# A minibinder on the surface of a bacterial integrase

The binder covered a largely helical surface near the C-terminal end of the target, a bacterial integrase sequence that may represent a single domain. This surface combined exposed aromatic rings with charged side chains and extended onto a neighbouring strand and loops.

Target sequence: MKRLGKVERSSQEKLKKQAKRYNKSYPGELVHLDTKRLPLLKGQKATDKRDYLFVAIDDFSRELYAAILPDKTADSAAKFLTEHLIDPCPYLIECVYSDNGTEYKGSANHAFGVACYENGIGQKFTRVARPQTNGKAERVIRTLMEMWHEKQSFESLEHRRKELCRFVNFYNTVKPHRRLNGDTPFEVLQAYFSQPVA

Starting minibinder, 81 residues: MEELLKKFIKNYDMSISDKEFAKVIKFRADLSFDKLVEQLEENEKEGKMTEEEAEDSKLAFALLLKNHLKGVDELIEEEEQ

A model of the two together, with the target as the first chain:
């Protein structure tokens, strides 16, 4: 009886520590990145160059940033980071989390790594020998593809980009998220910015 | 506005015009900002925040909204042509 209660209390303390570790306390502390090759536009051949969807998801608020870029290179990832994440984002980004893709990880003069360093942003990578742990960005890409891209065909990159912009604004401002207890990312951020400073 | 929101929430509806879409997004953003201001004013009145802290939070959230709504404003301008 006493030993069983002692073990149960120790387990509860571990769960509290794990919950505290998983409860990211502020926007920008960790941002999940992922990249997906997009389906062909109407009229494109299988041999034509493919466009790529880059996404960023704030771990705290689930706020979505997304852009379509012409390739999956370190230069395109760096452009996404600076022009489509840092520039529009009003909070500081401290760390980005990605897979070990060559657009995100490389040598000392790798364009994405340099962009992170110059902006004071840390990098964190999924472990090579573990199951995919970048699941938040992957799930968002899946939702985006199901609700946006799979519901229509696109004849031009301009049209695809416009509809992406509409979806991103819907996602952040209107869509209730089960993981946010029915709130939107904007509602989570609104609650955060209205809190007293500790 | 409530019927349009229900339509969007249930299914993302690409057939809704850019103008109607923009109205929904701006409506939701304005509600969020008003709620923020009310909470900040309450916190300031209760001594939980200084006037400077409340203004800083208001400006940060206003910037967030401005950056997100930039593309939405462009949709409205296109439809007015």
């Amino acid at each position: 009886m006493k030993r069983l209660g002692k073990v149960e209390r120790s387990s509860q303390e571990k769960l509290k520590k794990q919950a505290k570790r998983y409860n990211k306390s502020y926007p920008g502390e960790l941002v999940h990145l992922d990249t997906k090759r997009l389906p062909l536009l109407k009229g494109q051949k299988a041999t034509d160059k493919r466009d790529y969807l880059f996404v960023a998801i704030d771990d705290f608020s689930r706020e979505l940033y997304a852009a379509i870029l012409p390739d999956k290179t370190a230069d395109s990832a760096a452009k996404f980071l600076t022009e489509h994440l840092i520039d529009p984002c009003p909070y500081l980004i401290e760390c980005v989390y990605s897979d070990n893709g060559t657009e995100y990880k490389g040598s000392a003069n790798h364009a994405f790594g340099v962009a992170c360093y110059e902006n004071g942003i840390g990098q964190k990578f999924t472990r090579v020998a573990r199951p995919q742990t970048n699941g938040k960005a992957e799930r968002v890409i899946r939702t985006l593809m199901e609700m946006w891209h799979e519901k229509q065909s696109f004849e031009s990159l301009e049209h695809r980009r416009k509809e992406l912009c509409r979806f991103v604004n819907f996602y952040n401002t209107v869509k209730p998220h089960r993981r946010l207890n029915g709130d939107t990312p904007f509602e989570v951020l609104q609650a955060y910015f209205s809190q007293p400073v500790a | 506005m409530e019927e349009l929101l229900k339509k969007f929430i249930k299914n993302y509806d690409m057939s809704i015009s850019d103008k109607e879409f923009a109205k929904v997004i701006k409506f939701r953003a304005d509600l969020s900002f008003d709620k923020l201001v009310e909470q900040l004013e309450e916190n300031e009145k209760e001594g939980k925040m200084t006037e400077e802290e409340a203004e800083d939070s208001k400006l940060a959230f206003a910037l967030l909204l401005k950056n997100h709504l930039k593309g939405v404003d462009e949709l409205i301008e296109e439809e007015e042509q």

All structures and binding outcomes here were computed, and none came from an experiment. Each trial edited the reference, meaning the best design up to that point. Target residues are labelled as such, and all others belong to the binder.

## The first helix and the strand-facing side

Trial 1 combined F8N, I25M and H68A. F8 had touched target F170, I25 lay against target N169 and T173, and H68 hydrogen-bonded to target E63 beside target Y65 and F186. The variant ranked lower. M25 kept its partners, but N8 only grazed target F170, and A68 lost the strand contacts while gaining a backbone hydrogen bond to target N169. Removing the histidine ring was a plausible cost.

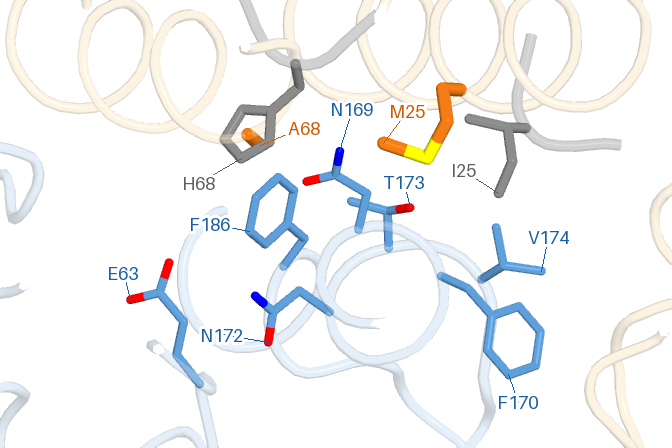
H68A and I25M near target E63, N169, T173 and F186, with old side chains gray, new ones orange and target residues blue. In every panel, a dashed line is a polar contact in that particular model; the text follows the consensus of the predictions, so the two can differ.

Trial 2 combined F8N, G71S and L75I. F8 had touched target F170, while in helix 3, G71 grazed target C165 and L75 met target K162. This design was predicted to bind better and became the reference. Neither N8 nor I75 held a steady contact, and S71 stayed marginal, but Y12 and the backbone of D13 gained hydrogen bonds to target R166. The benefit may therefore have been indirect, through a better-seated loop.

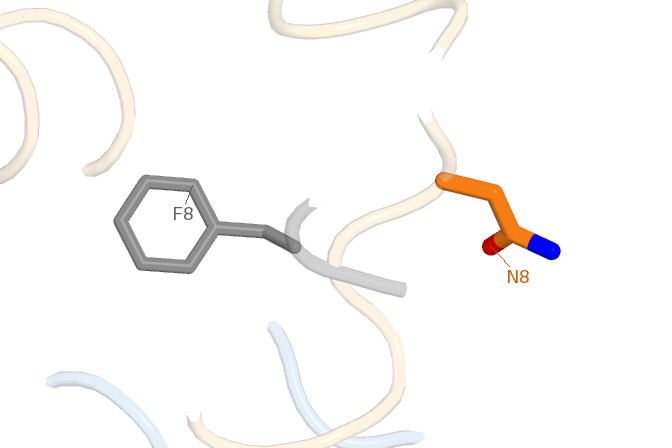
F8N, with the old binder laid onto the new pose and no target residue near enough to draw.

## Helix 2 and the target's tail

Trial 3 introduced R28A and L40A in helix 2, where R28 had formed a salt bridge with target E187 and L40 touched target S194. Predicted affinity decreased sharply. Both interactions vanished, as did the hydrogen bond from Y12 to target R166. Alanine has neither arginine's charge nor leucine's reach, and either loss could have mattered.

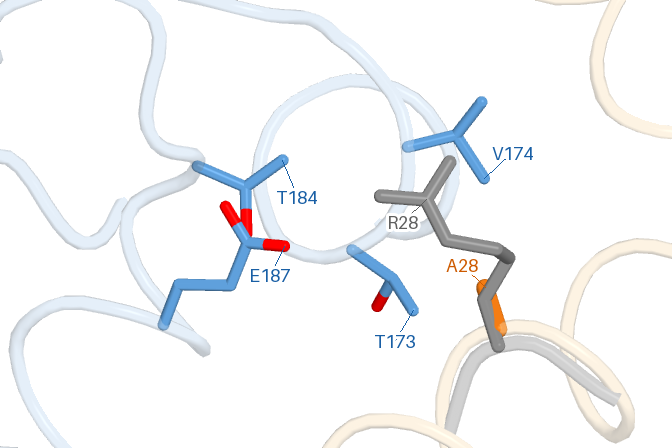
R28A beside target T173, V174 and E187.

Trial 4 paired N43H with E53Q. N43 had hydrogen-bonded to the backbone of target S194 and touched target P196. E53, in helix 3, met target S11 and V197 and formed a salt bridge with target K14. The ranking was essentially unchanged, so the reference stayed. H43 preserved both interactions, whereas Q53 kept only target V197, suggesting that this salt bridge contributed little.

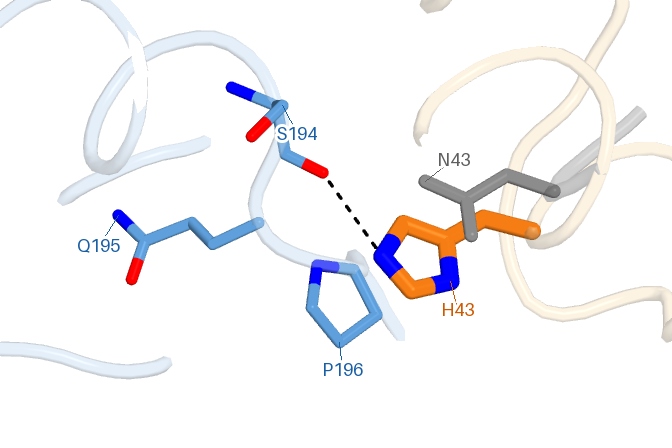
N43H beside target S194, Q195 and P196.

## The hydrophobic patch and the binder's first loop

Trial 5 made F21W, V24I and L64F. F21 had rested against target R166 and F170, V24 grazed target V174, and L64, in helix 3, covered target P90, F186 and L189. The edits were predicted to weaken binding. W21 kept its partners, I24 engaged target V174 and F64 added target E63, but D13 and I16 lost their backbone hydrogen bonds to target R166. The extra bulk may have unseated the loop.

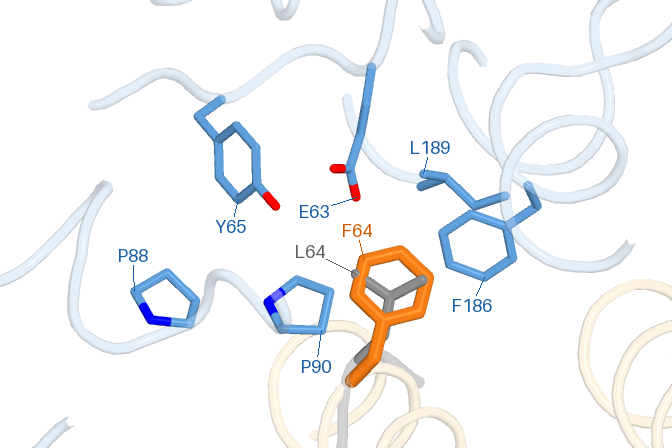
L64F among target E63, P90, F186 and L189.

Trial 6 made A60T and L64I, a turn apart in helix 3. A60 had touched target F193, and L64 target P90, F186 and L189. Predicted affinity increased, and both edits entered the reference. T60 added target P90, while I64 added target Y91 and F193. Both side chains branch close to the backbone, a shape that may have filled this hydrophobic patch more closely, although neither edit was tested alone.

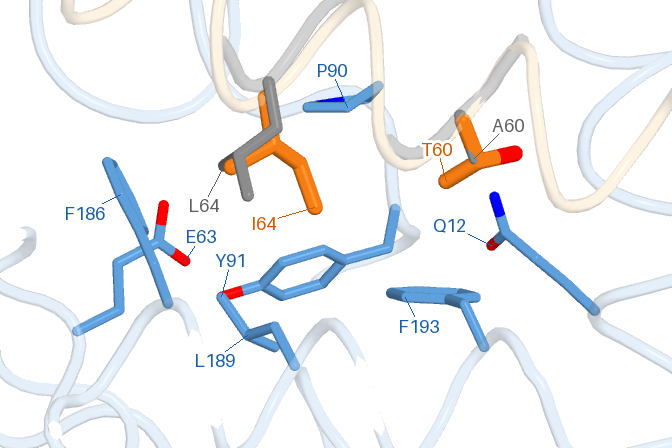
L64I and A60T against target P90, Y91, F186, L189 and F193.

Trial 7 combined Y12M, F21L and I64L. Y12 had hydrogen-bonded to target R166 and touched target F167 and F170, F21 met target R166 and F170, and I64 occupied the hydrophobic patch. The variant ranked far lower. M12 merely brushed target F170, L21 lost it, and L64 gave up target Y91 and F193. Removing two aromatic rings while loosening the patch probably thinned the packing at both sites.

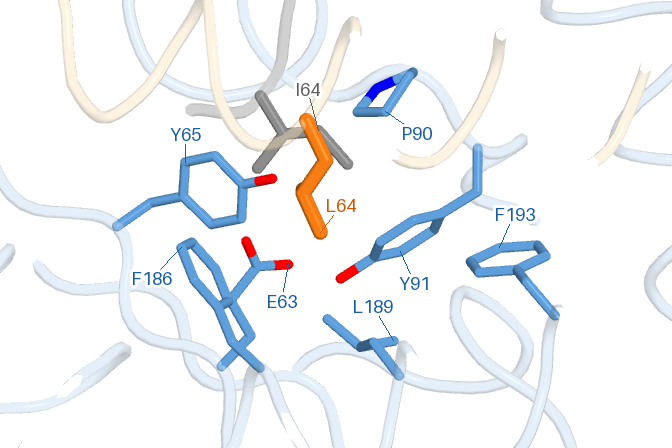
I64L among target P90, Y91, F186, L189 and F193.

Trial 8 tested D13N and E79D. D13 had bonded to target R166 through its backbone, and E79, near the end of helix 3, had no steady partner. Predicted binding stayed about level, and the edits were not kept. N13 made the same bond, as expected for one that does not use the side chain, and D79 remained unengaged.

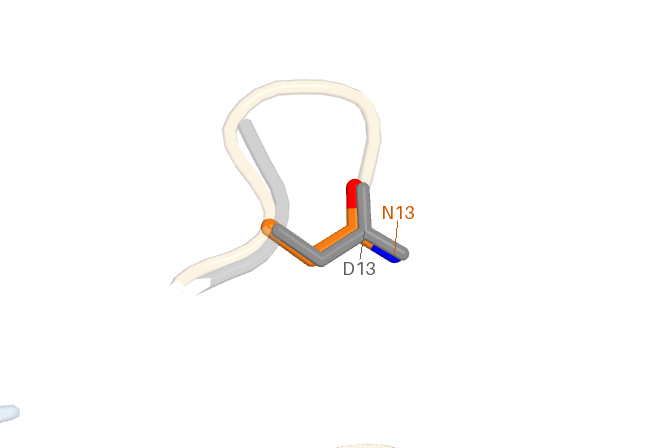
D13N, with no target residue near enough to draw.

## Helices 2 and 3 across the target's aromatic surface

Trial 9 placed L59F, L65E and H68N in helix 3. L59 had no steady contact, L65 touched target F186, and H68 met target E63, Y65 and F186. The design was predicted to bind much worse. F59 stayed unengaged, E65 scarcely reached target F186, and N68 kept the hydrogen bond to target E63 but lost target Y65. A charge beside a nonpolar ring was probably costly, as the smaller side chain at 68 may also have been.

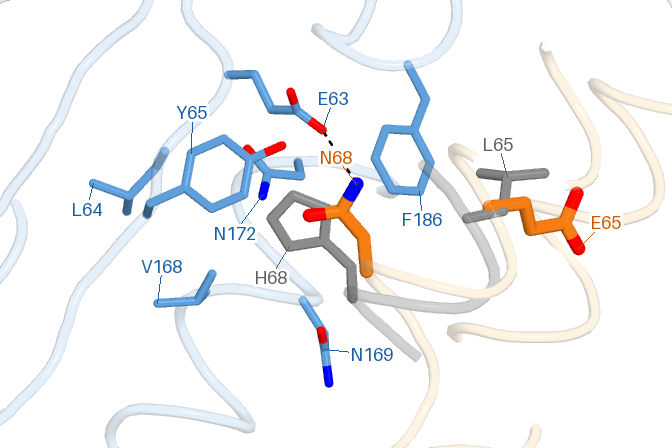
H68N and L65E near target E63, Y65, N169 and F186.

Trial 10 applied I25M and H68A to the current reference. I25 had touched target N169 and T173, and H68 spanned target E63, Y65 and F186. Predicted affinity decreased greatly. M25 retained its partners, while A68 again lost the strand and formed a backbone bond to target N169. The contacts pointed to the missing histidine, but a cost from methionine could not be excluded.

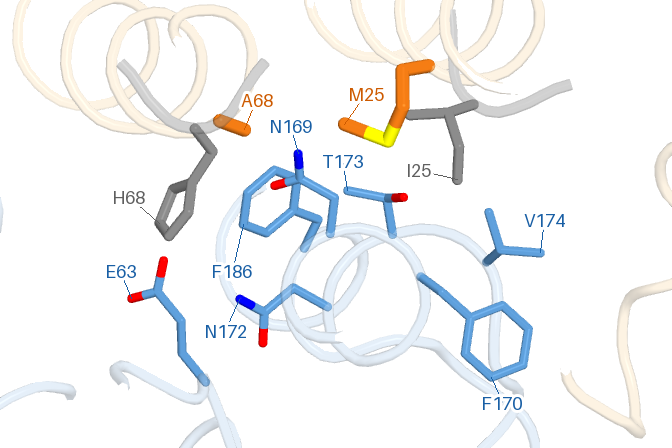
H68A and I25M near target E63, N169, T173 and F186.

Trial 11 made L36V, L40F and I64T. L36 had lain against target Q190, F193 and S194, L40 against target S194, and I64 in the hydrophobic patch. This variant ranked far below the reference. Its placement on the target was too uncertain for contacts to explain the result. One possibility was that threonine's hydroxyl suited the patch poorly, despite branching like isoleucine.

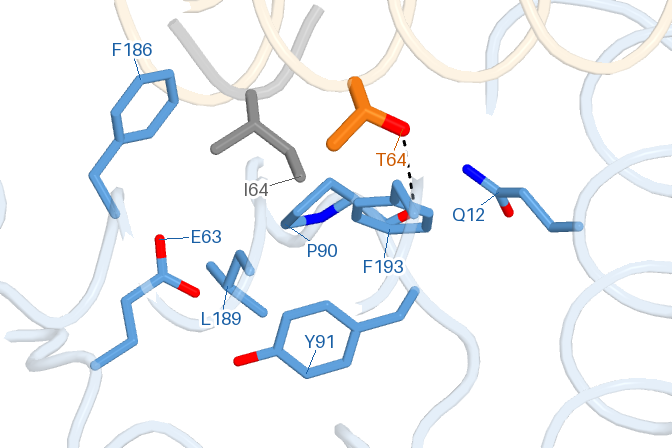
I64T with target P90, Y91, F186, L189 and F193.

## The first loop and the length of helix 2

Trial 12 combined Y12P, I25M and R28Y. Y12 had engaged target R166, F167 and F170, I25 target N169 and T173, and R28 target V174 and E187. The design was predicted to bind worse. P12 touched target M147 and F170, M25 spread onto target F170 and V174, and Y28 met target T173 and V174. The new packing apparently did not repay the lost hydrogen bond to target R166 and salt bridge to target E187.

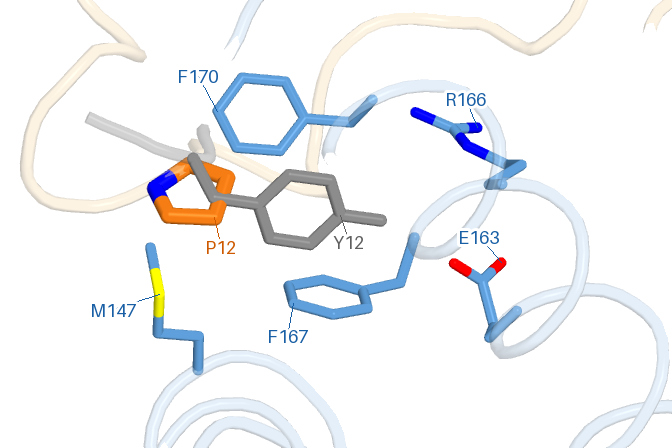
Y12P near target M147, R166, F167 and F170.

Trial 13 made D13M, Q39L and T60I. D13 had bonded to target R166, Q39 touched target S194, and T60 met target P90 and F193. The variant ranked about level with the reference, which was retained. M13 kept the backbone bond and added target F170 and V174, L39 kept its partner, and I60 lost target P90. Y12 also let go of target R166 and F167, so gains and losses may have cancelled.

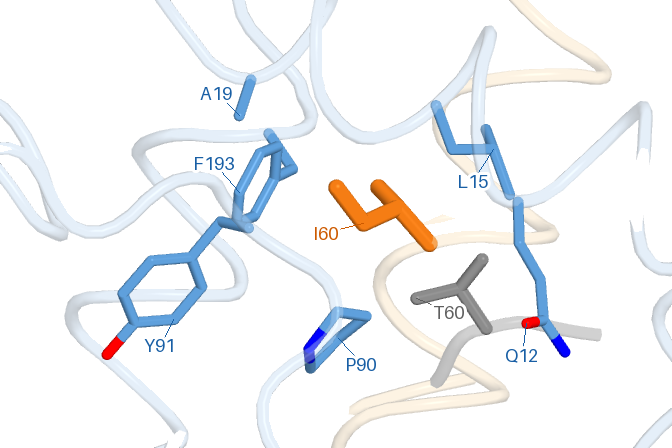
T60I near target P90, Y91 and F193.

Trial 14 introduced I25T, K35N and F61S. I25 had touched target N169 and T173, K35 target Q190, and F61, in helix 3, target F186, L189 and Q190. Together the edits were predicted to weaken binding substantially. T25 met target T173 and V174, N35 disengaged, and S61 traded its packing for a hydrogen bond to target S194. These smaller polar side chains probably left hydrophobic surface uncovered.

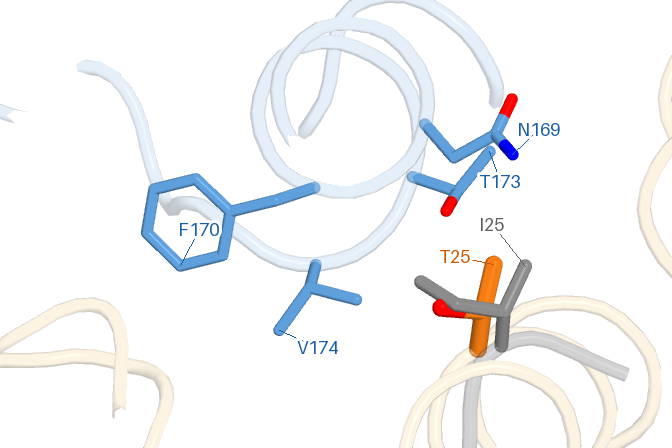
I25T beside target N169, F170, T173 and V174.

Trial 15 combined D13I, M14F and L36F. D13 had bonded to target R166, M14 touched target K151 and Q152, and L36 met target Q190, F193 and S194. The design ranked much lower. The binder shifted, with I13 meeting target M147, W148 and K151, F14 keeping only target K151, and F36 losing target F193. The loop's hydrogen bonds to target R166 disappeared, suggesting that the new side chains did not fit the earlier pose.

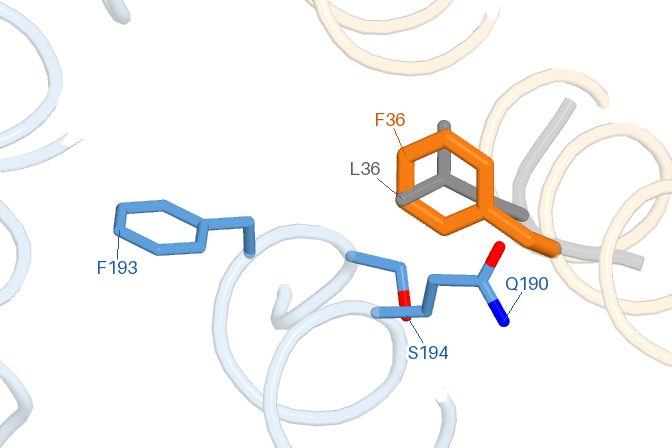
L36F beside target Q190, F193 and S194.

## The whole interface

The best design came from trial 6 and carried F8N, A60T, L64I, G71S and L75I. It ranked far higher than the start, and its interface was predicted with confidence.

Final sequence: MEELLKKNIKNYDMSISDKEFAKVIKFRADLSFDKLVEQLEENEKEGKMTEEEAEDSKLTFALILKNHLKSVDEIIEEEEQ

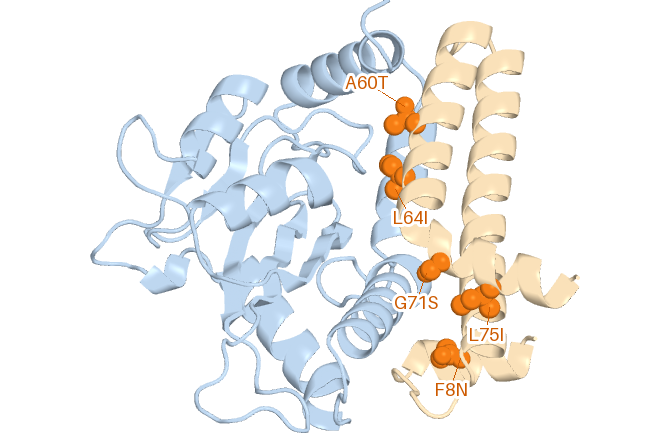
The final complex, with the target pale blue, the binder pale orange and side chains that differ from the start as orange spheres.

The predictions favored close hydrophobic coverage of target P90, Y91, F186, L189 and F193, supplied by I64 and T60 alongside L36, F61 and L65. They also favored histidine at 68, offering a ring and a hydrogen bond to the target's strand, isoleucine at 25, and a positive side chain at 28 opposite target E187. Around target R166 and F170, the preferred arrangement had aromatic residues at 12 and 21, with backbone hydrogen bonds from 13 and 16. Positions 39, 43, 53 and 79 appeared more tolerant.

Because edits always came in groups, these preferences remained inferences. The predictions argued against charged or small polar replacements at 61, 64 and 65, against trimming 28 or 68, and against added bulk that drew the loop away from target R166.